# Fitting a minibinder to a SnoaL-like protein

How can a small helical protein cover greasy side chains while also accommodating the charges around them? This site on a SnoaL-like domain-containing protein from Psathyrellaceae poses that problem, mixing leucines and aromatic rings with arginines and glutamates. All structures and changes in binding here come from computation, not experiment.

Target: MSSTSSPSPPCFNPGESPNISFSRPRAPSPYMKALLKYVDAVNQRDFEAMESVFDEALEHRILPKSLERPVLTKRLYGEYWRGVMALFERFETKVIEVIEAGDKMTVHASSSGTSLSGTPYRNEYVLMIHFTPPVEAGGLPRMRYLKEFVDSGFSMRFFKEERERQRVAREGVVGAFS

Starting binder: GLIFTRAEIAVGYARFAVFFLNEEQLKEEIELFKEVLEELKEEGASEEEIKKMEEILELMKEVLKEYQ

Here is the predicted structure of the unmutated complex.
Amino acid sequence: MSSTSSPSPPCFNPGESPNISFSRPRAPSPYMKALLKYVDAVNQRDFEAMESVFDEALEHRILPKSLERPVLTKRLYGEYWRGVMALFERFETKVIEVIEAGDKMTVHASSSGTSLSGTPYRNEYVLMIHFTPPVEAGGLPRMRYLKEFVDSGFSMRFFKEERERQRVAREGVVGAFS
Amino acid sequence: GLIFTRAEIAVGYARFAVFFLNEEQLKEEIELFKEVLEELKEEGASEEEIKKMEEILELMKEVLKEYQ
């Protein structure tokens, strides 16, 4: 049952002011705890902790659909993160705003980093998450659906340039010194 | 600057790129990756390098099955 509430909001609204950053709630919901465990795991490069937040039937989708990216299972999304972390000297995800509606959550987030080749990376996301109940009593809910709207303009430009750079690098570079 | 072998460059790029390509681009990348793999086998690349490349090729093929 969705709820359209009209009561006064709390004293602050995360993410609406450029001078106010997201703050961890003092009494987080189980869904917020699961999100923060996931974000912390990403920022600590802790793949076991990341995977512990995913339901065994996880479906991960990149949006908009016009980017034509694959739909990933839990196993493939784990491989995705391992690949990302292997390419970046620094990679950090920052939560900007969270909106909860029961077992569903929307997260405004950004990431920044530097590849091993020195190329800066940044992106901005809206995550739409559907959780399932925890597997064990006392456990946290797990992500069953994770849809991720990305900045398609940056994604398309970054990848087009990187693909061309890598094609050139593969076409004859053998043991070169710089 | 760091020096990387062709095998290392190919593996590193493919692990990054496989999740960021559309279906047509992934098919193209798989074919290019196979070509590089065959060239490296002819040039006597190590068993370890060949194994890593073959594992990544299988990952790329696995991801290809997941397009809608």
């Amino acid at each position: 049952m969705s709820s359209t509430s009209s009561p006064s909001p709390p004293c602050f609204n995360p993410g609406e002011s450029p001078n106010i950053s997201f703050s961890r709630p003092r009494a987080p919901s189980p869904y917020m705890k699961a999100l923060l465990k996931y974000v912390d795991a990403v920022n600590q490069r802790d793949f076991e902790a990341m995977e512990s937040v995913f339901d065994e039937a996880l479906e991960h989708r990149i949006l908009p659909k016009s980017l034509e990216r694959p739909v990933l299972t839990k196993r493939l999304y784990g491989e995705y993160w391992r690949g990302v972390m292997a390419l970046f000297e620094r990679f950090e995800t920052k939560v900007i705003e969270v909106i909860e509606a029961g077992d569903k959550m929307t997260v405004h987030a950004s990431s920044s980093g530097t590849s091993l080749s020195g190329t800066p990376y940044r992106n901005e996301y809206v995550l739409m998450i559907h959780f399932t109940p925890p597997v064990e009593a006392g456990g946290l809910p797990r992500m069953r659906y994770l849809k991720e709207f990305v900045d398609s303009g940056f994604s398309m430009r970054f990848f087009k340039e990187e693909r061309e750079r890598q094609r050139v690098a593969r076409e004859g570079v053998v043991g070169a010194f710089s | 600057g760091l020096i990387f072998t062709r095998a290392e460059i190919a593996v590193g790029y493919a692990r990054f790129a496989v999740f960021f390509l559309n279906e047509e681009q992934l098919k193209e990348e798989i074919e290019l990756f196979k070509e590089v793999l065959e060239e490296l086998k002819e040039e006597g690349a190590s068993e370890e390098e060949i194994k890593k490349m073959e594992e990544i090729l299988e990952l790329m093929k696995e991801v290809l099955k997941e397009y809608q």

Each trial modifies the parent sequence, the best design so far. Changed residues belong to the binder, and the partners they touch belong to the target.

## Trial 1

Problem: Glu28 grazes target Arg163, and Leu59 rests against Glu79. What do E28D and L59F do?

Solution: The modelled interaction gets weaker, and the parent stays. No reliable pose emerges, so contacts cannot show which change is responsible.

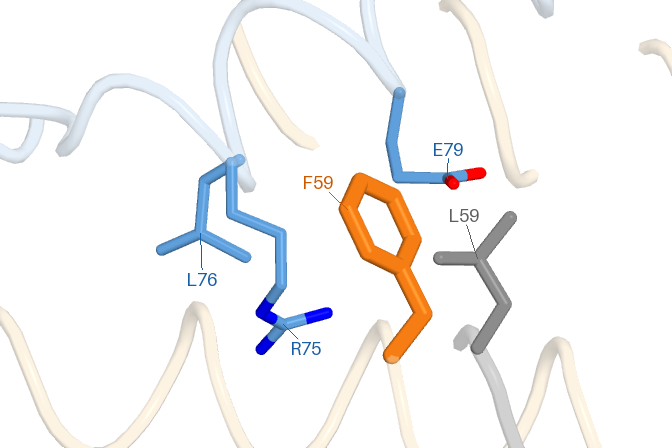
L59F near target Arg75, Leu76 and Glu79, with the old side chain gray, the new one orange and target residues blue. Here and below, any dashes link polar atoms that lie close in one sampled model; the text follows the consensus of the predictions, so the two can differ.

## Trial 2

Problem: Phe20 lies against target Arg69, Tyr80 and Phe159, its backbone hydrogen-bonding to Arg69. Tyr67 touches Arg69 and Pro70. How do F20N and Y67P fare?

Solution: The pair weakens the modelled interaction and is dropped. Asn20 hydrogen-bonds to Arg69 but loses both aromatic partners, while Pro67 makes a backbone hydrogen bond with Val71. Lost packing may outweigh the new bond in this setting.

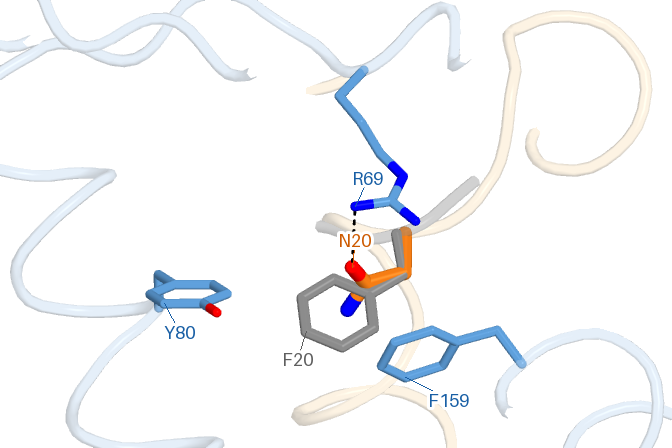
F20N beside target Arg69, Tyr80 and Phe159.

## Trial 3

Problem: Phe20 and Leu59 sit as before, Gln25 touches target Arg163, and Leu32 skims Arg167 and Arg170. What follows from F20L, Q25N, L32M and L59R?

Solution: The modelled interaction gets much weaker, so none is kept. The binder cannot be placed with confidence, leaving the cause open.

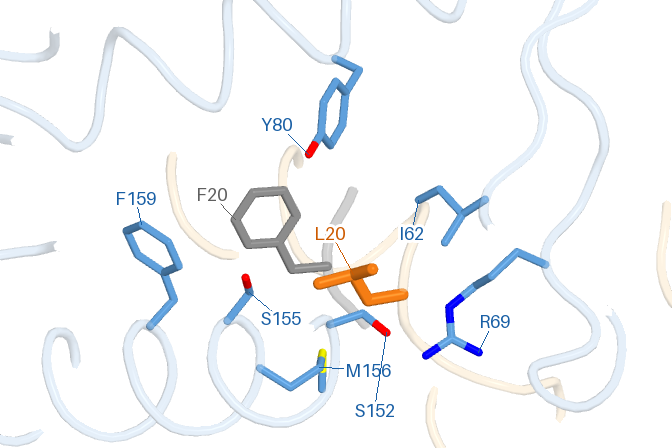
F20L among target residues including Arg69, Tyr80 and Phe159.

## Trial 4

Problem: In the first helix, Tyr13 lies along target Arg163, Gln166 and Arg170, while Arg15 forms a salt bridge with Glu79. What happens with Y13R and R15K?

Solution: A weaker modelled interaction leaves the parent in place. The pose is uncertain, though an arginine at 13 might be repelled by the target's own arginines.

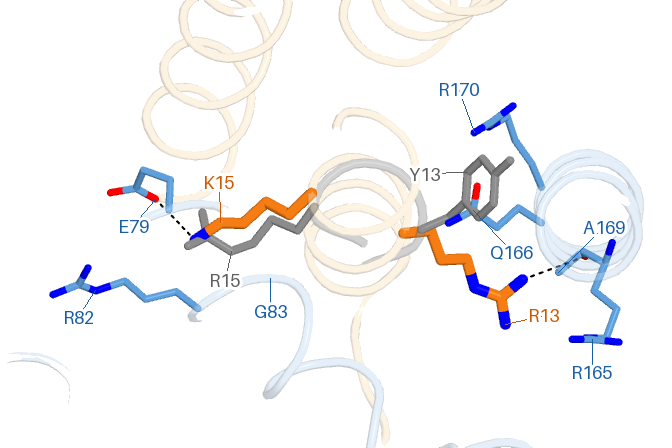
Y13R and R15K near target Glu79, Arg82, Gln166 and Arg170.

## Trial 5

Problem: Phe4 has no steady partner, whereas Glu62 pairs with target Arg75 and touches Leu76. What is the effect of F4S and E62D?

Solution: The modelled interaction is essentially unchanged, and the parent is retained. Ser4 is also unengaged, and the shorter Asp62 keeps the salt bridge without touching Leu76. Charge probably matters more than length here.

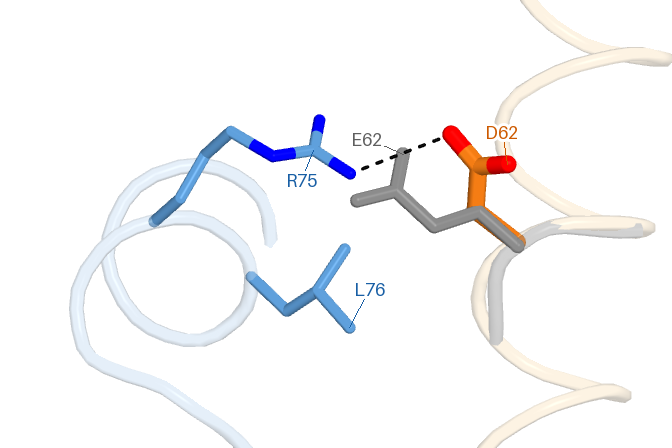
E62D beside target Arg75 and Leu76.

## Trial 6

Problem: Ile9 touches target Arg170, and Tyr13 lies along Arg163, Gln166 and Arg170. Leu26 has no steady partner, and Leu32 skims Arg167 and Arg170. What do I9W, Y13W, L26R and L32D bring?

Solution: The modelled interaction gets stronger, and this becomes the parent sequence. In a shifted pose, Trp9 takes over Tyr13's partners, Trp13 reaches Leu87 and Arg163, Arg26 grazes Pro70, and Asp32 forms a salt bridge with Arg163. Broader rings and a complementary charge plausibly help, but their shares cannot be separated.

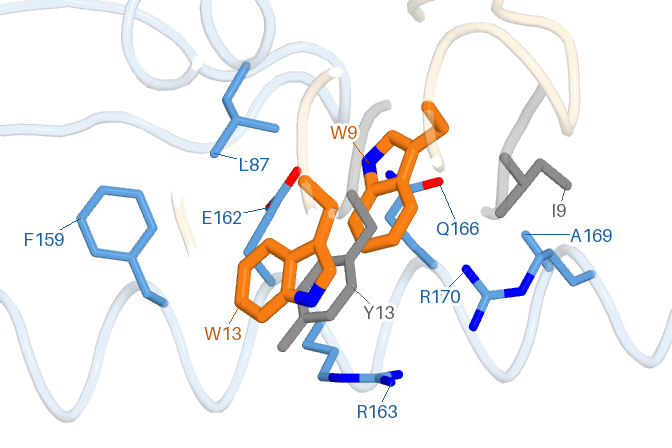
Y13W and I9W near target Leu87, Arg163, Gln166 and Arg170.

## Trial 7

Problem: Phe16 nestles among target Tyr80, Gly83, Val84, Leu87 and Phe159, while Glu43 has no lasting contact. How do F16E and E43R affect the complex?

Solution: The modelled interaction weakens sharply, and both are discarded. There is no trustworthy pose, but burying a carboxylate among nonpolar groups is the likely cost.

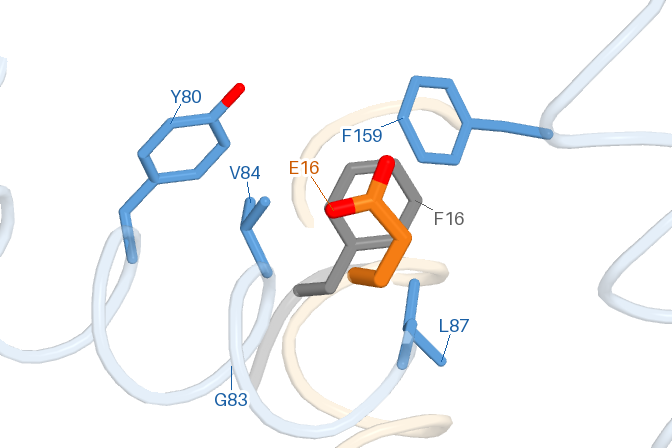
F16E among target Tyr80, Gly83, Val84, Leu87 and Phe159.

## Trial 8

Problem: Arg15 pairs with target Glu79 near Arg82, Leu59 touches Glu79, and Glu62 pairs with Arg75. Tyr67 touches Pro70 and hydrogen-bonds to the Val71 backbone. What comes of R15H, L59D, E62D and Y67I?

Solution: The parent stands, as the modelled interaction is far weaker. No convincing pose appears. Since E62D was tolerated earlier, suspicion falls on the others: His15 may lose the salt bridge, and Asp59 may repel Glu79.

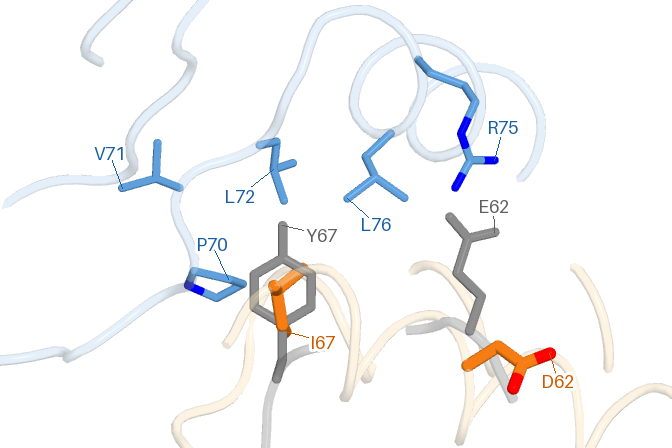
Y67I and E62D near target Pro70, Val71, Arg75 and Leu76.

## Trial 9

Problem: Arg6 grazes target Arg170, Arg15 pairs with Glu79, and Glu43 is unengaged. Phe20 now touches Arg69, Ser155, Met156 and Phe159. What do R6K, R15F, F20R and E43G do?

Solution: Again the modelled interaction gets much weaker, and the set is dropped. The placement is unresolved, but Phe15 cannot form a salt bridge, and Arg20 would bring positive charge near Arg69.

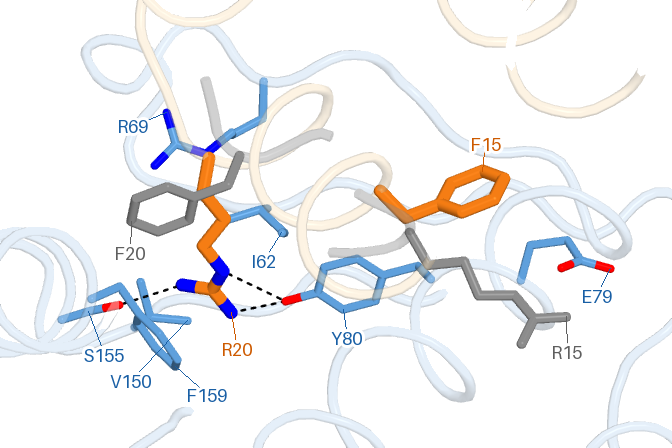
F20R and R15F near target Arg69, Glu79, Tyr80 and Phe159.

## Trial 10

Problem: Trp9 covers target Arg163, Gln166 and Arg170, while Glu66 only brushes Leu76. How do W9I and E66R fare?

Solution: Together they strengthen the modelled interaction and are carried forward. The restored Ile9 has no steady contact, and Arg66 settles against Leu76 despite the like charge of nearby Arg75. These contacts do not clearly explain the gain, but Trp9 appears dispensable.

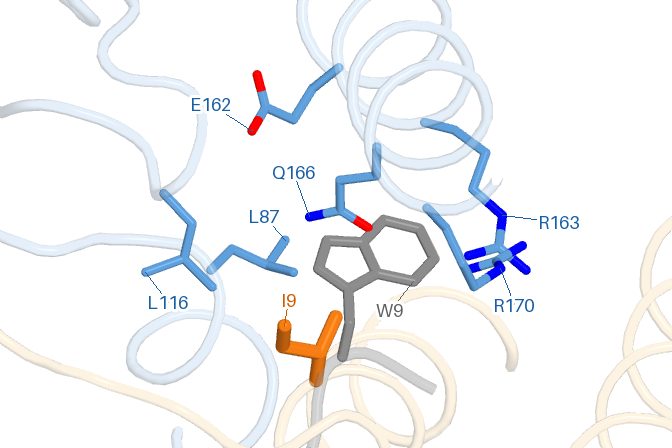
W9I near target Arg163, Gln166 and Arg170.

## Trial 11

Problem: Loop residue Leu21 now has no steady partner. Tyr67 touches target Pro70, Val71 and Leu76 and hydrogen-bonds to the Val71 backbone. What follows from L21G and Y67P?

Solution: The modelled interaction gets much stronger, giving a new parent sequence. The pose shifts: Gly21 skims the target from Leu67 to Pro70, Pro67 bonds backbone to backbone with Val71, and binder Trp13 gains a hydrogen bond to Gln166. Less bulk may let the binder settle against this loop. Y67P also appeared in trial 2, so any benefit seems to depend on its surroundings.

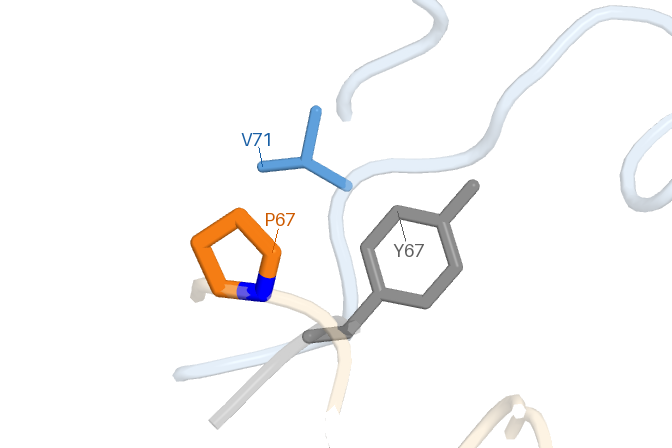
Y67P beside target Val71, with the old binder laid onto the new pose.

## Trial 12

Problem: Phe4 and Arg6 lack steady partners, Arg15 pairs with target Glu79, and Gly21 skims the target loop. What happens with F4V, R6W, R15K and G21S?

Solution: The modelled interaction weakens, so the parent remains. Val4 and Trp6 find no partner, Lys15 keeps the salt bridge, and Ser21 still grazes the loop. However, binder Phe19 loses its backbone hydrogen bond to Arg69, and binder Phe20 leaves Ser155 and Met156. Serine may disturb a turn that glycine permits.

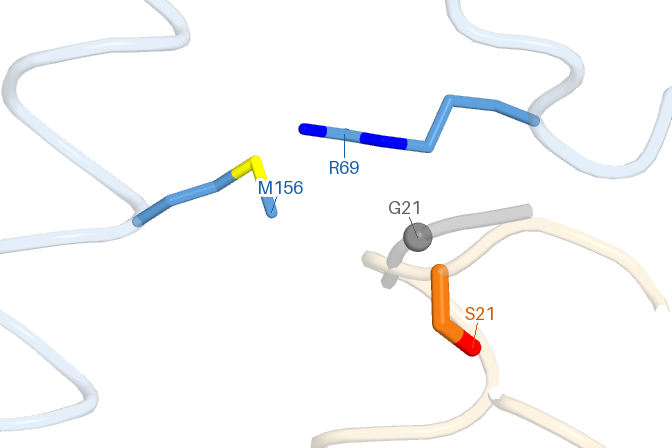
G21S near target Arg69 and Met156.

## Trial 13

Problem: Phe20 touches target Arg69, Tyr80, Ser155, Met156 and Phe159. Arg66 rests on Leu76 and hydrogen-bonds to the Val71 backbone. What is the effect of F20N and R66Q?

Solution: The modelled interaction holds about level, and the parent is kept. Asn20 contacts only Arg69, with a hydrogen bond. Gln66 stays on Leu76, and binder Pro67 gains packing on Val71. These contacts may offset the missing ring, which is evidently not essential here.

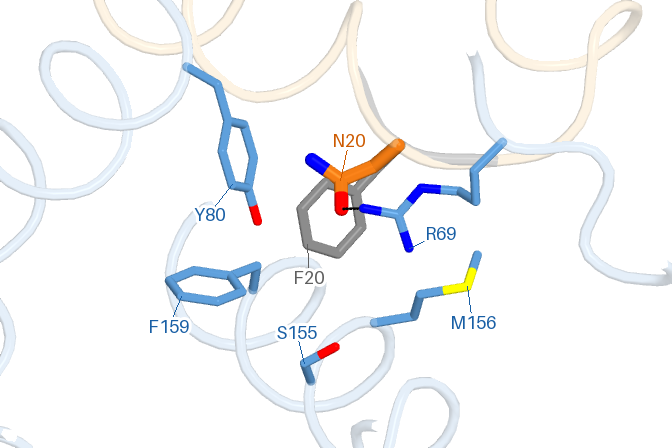
F20N among target Arg69, Tyr80, Ser155, Met156 and Phe159.

## Trial 14

Problem: Asn22 brushes target Leu67 and Glu68, and Glu29 forms a salt bridge with Arg163. What do N22S and E29V do?

Solution: They make the modelled interaction weaker and are not adopted. In a shifted pose, Ser22 has no steady partner, Val29 touches Phe159, and binder Phe19 leaves Leu76 and Glu79. The lost salt bridge may have helped orient the binder.

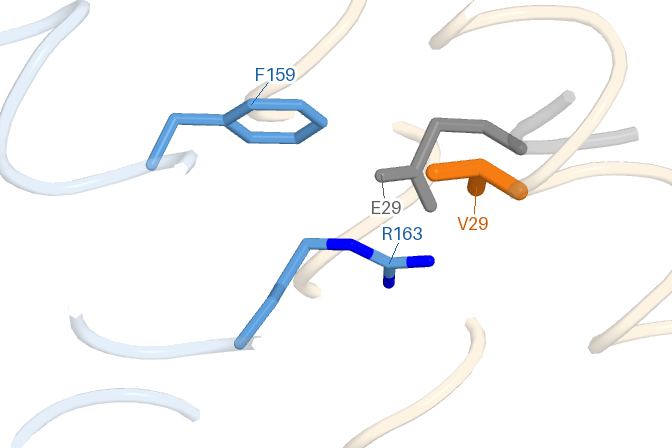
E29V near target Phe159 and Arg163, with the old binder laid onto the new pose.

## Trial 15

Problem: Trp13 spans target Leu87, Glu162, Arg163 and Gln166. Phe20 and Gly21 sit as before, and Arg26 touches Pro70 and hydrogen-bonds to the Glu68 backbone. What comes of W13Y, F20N, G21L and R26Y?

Solution: A much weaker modelled interaction rules out this set. Tyr13 touches Phe159 and Arg163 without the Gln166 hydrogen bond, Asn20 touches only Ser155 and Met156, Leu21 grazes Arg69, and Tyr26 has no steady partner. Several supports probably fail together.

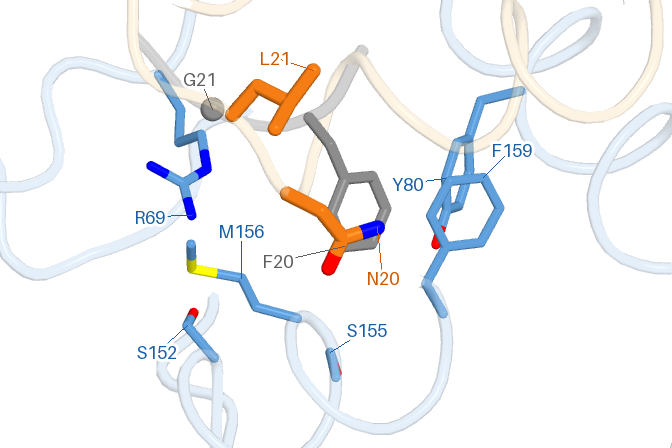
F20N and G21L near target Arg69, Tyr80, Met156 and Phe159.

## What this target wants

The best design comes from trial 11 and carries Y13W, L21G, L26R, L32D, E66R and Y67P. Its modelled interaction is much stronger than the starting binder's, and its interface is predicted with confidence.

Final binder: GLIFTRAEIAVGWARFAVFFGNEEQRKEEIEDFKEVLEELKEEGASEEEIKKMEEILELMKEVLKRPQ

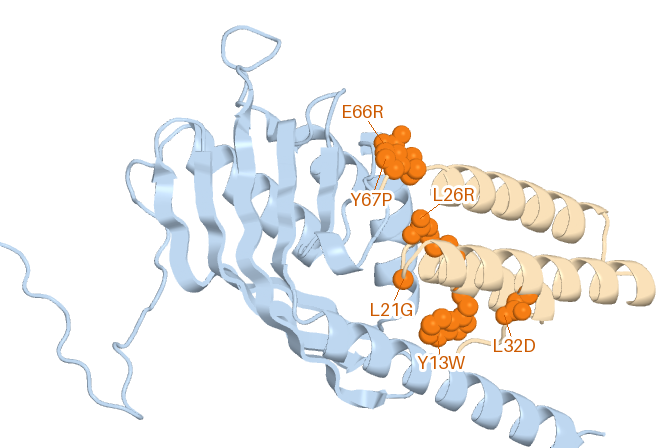
The final complex, with the target pale blue, the binder pale orange and side chains that differ from the start as orange spheres.

The predictions favor an aromatic center: binder Phe16 against target Val84, Leu87 and Phe159, binder Phe19 against Leu72, Leu76 and Tyr80, and binder Trp13 reaching from Leu87 to Gln166. Binder Phe20 extends this patch, although asparagine can substitute in one setting.

Around that center, they favor a positive residue at binder position 15 for target Glu79, and acids at 29 and 62 for target Arg163 and Arg75. Along the target loop from Glu68 to Val71, they favor binder Gly21, with Arg26, Arg66 and Pro67 hydrogen-bonding to the target backbone.

The predictions argue against charge at binder position 16, larger residues at 21, replacing Leu59 with an aromatic or charged residue, and removing the salt bridges at 15 or 29. Because every trial combines changes, each of these preferences remains an inference.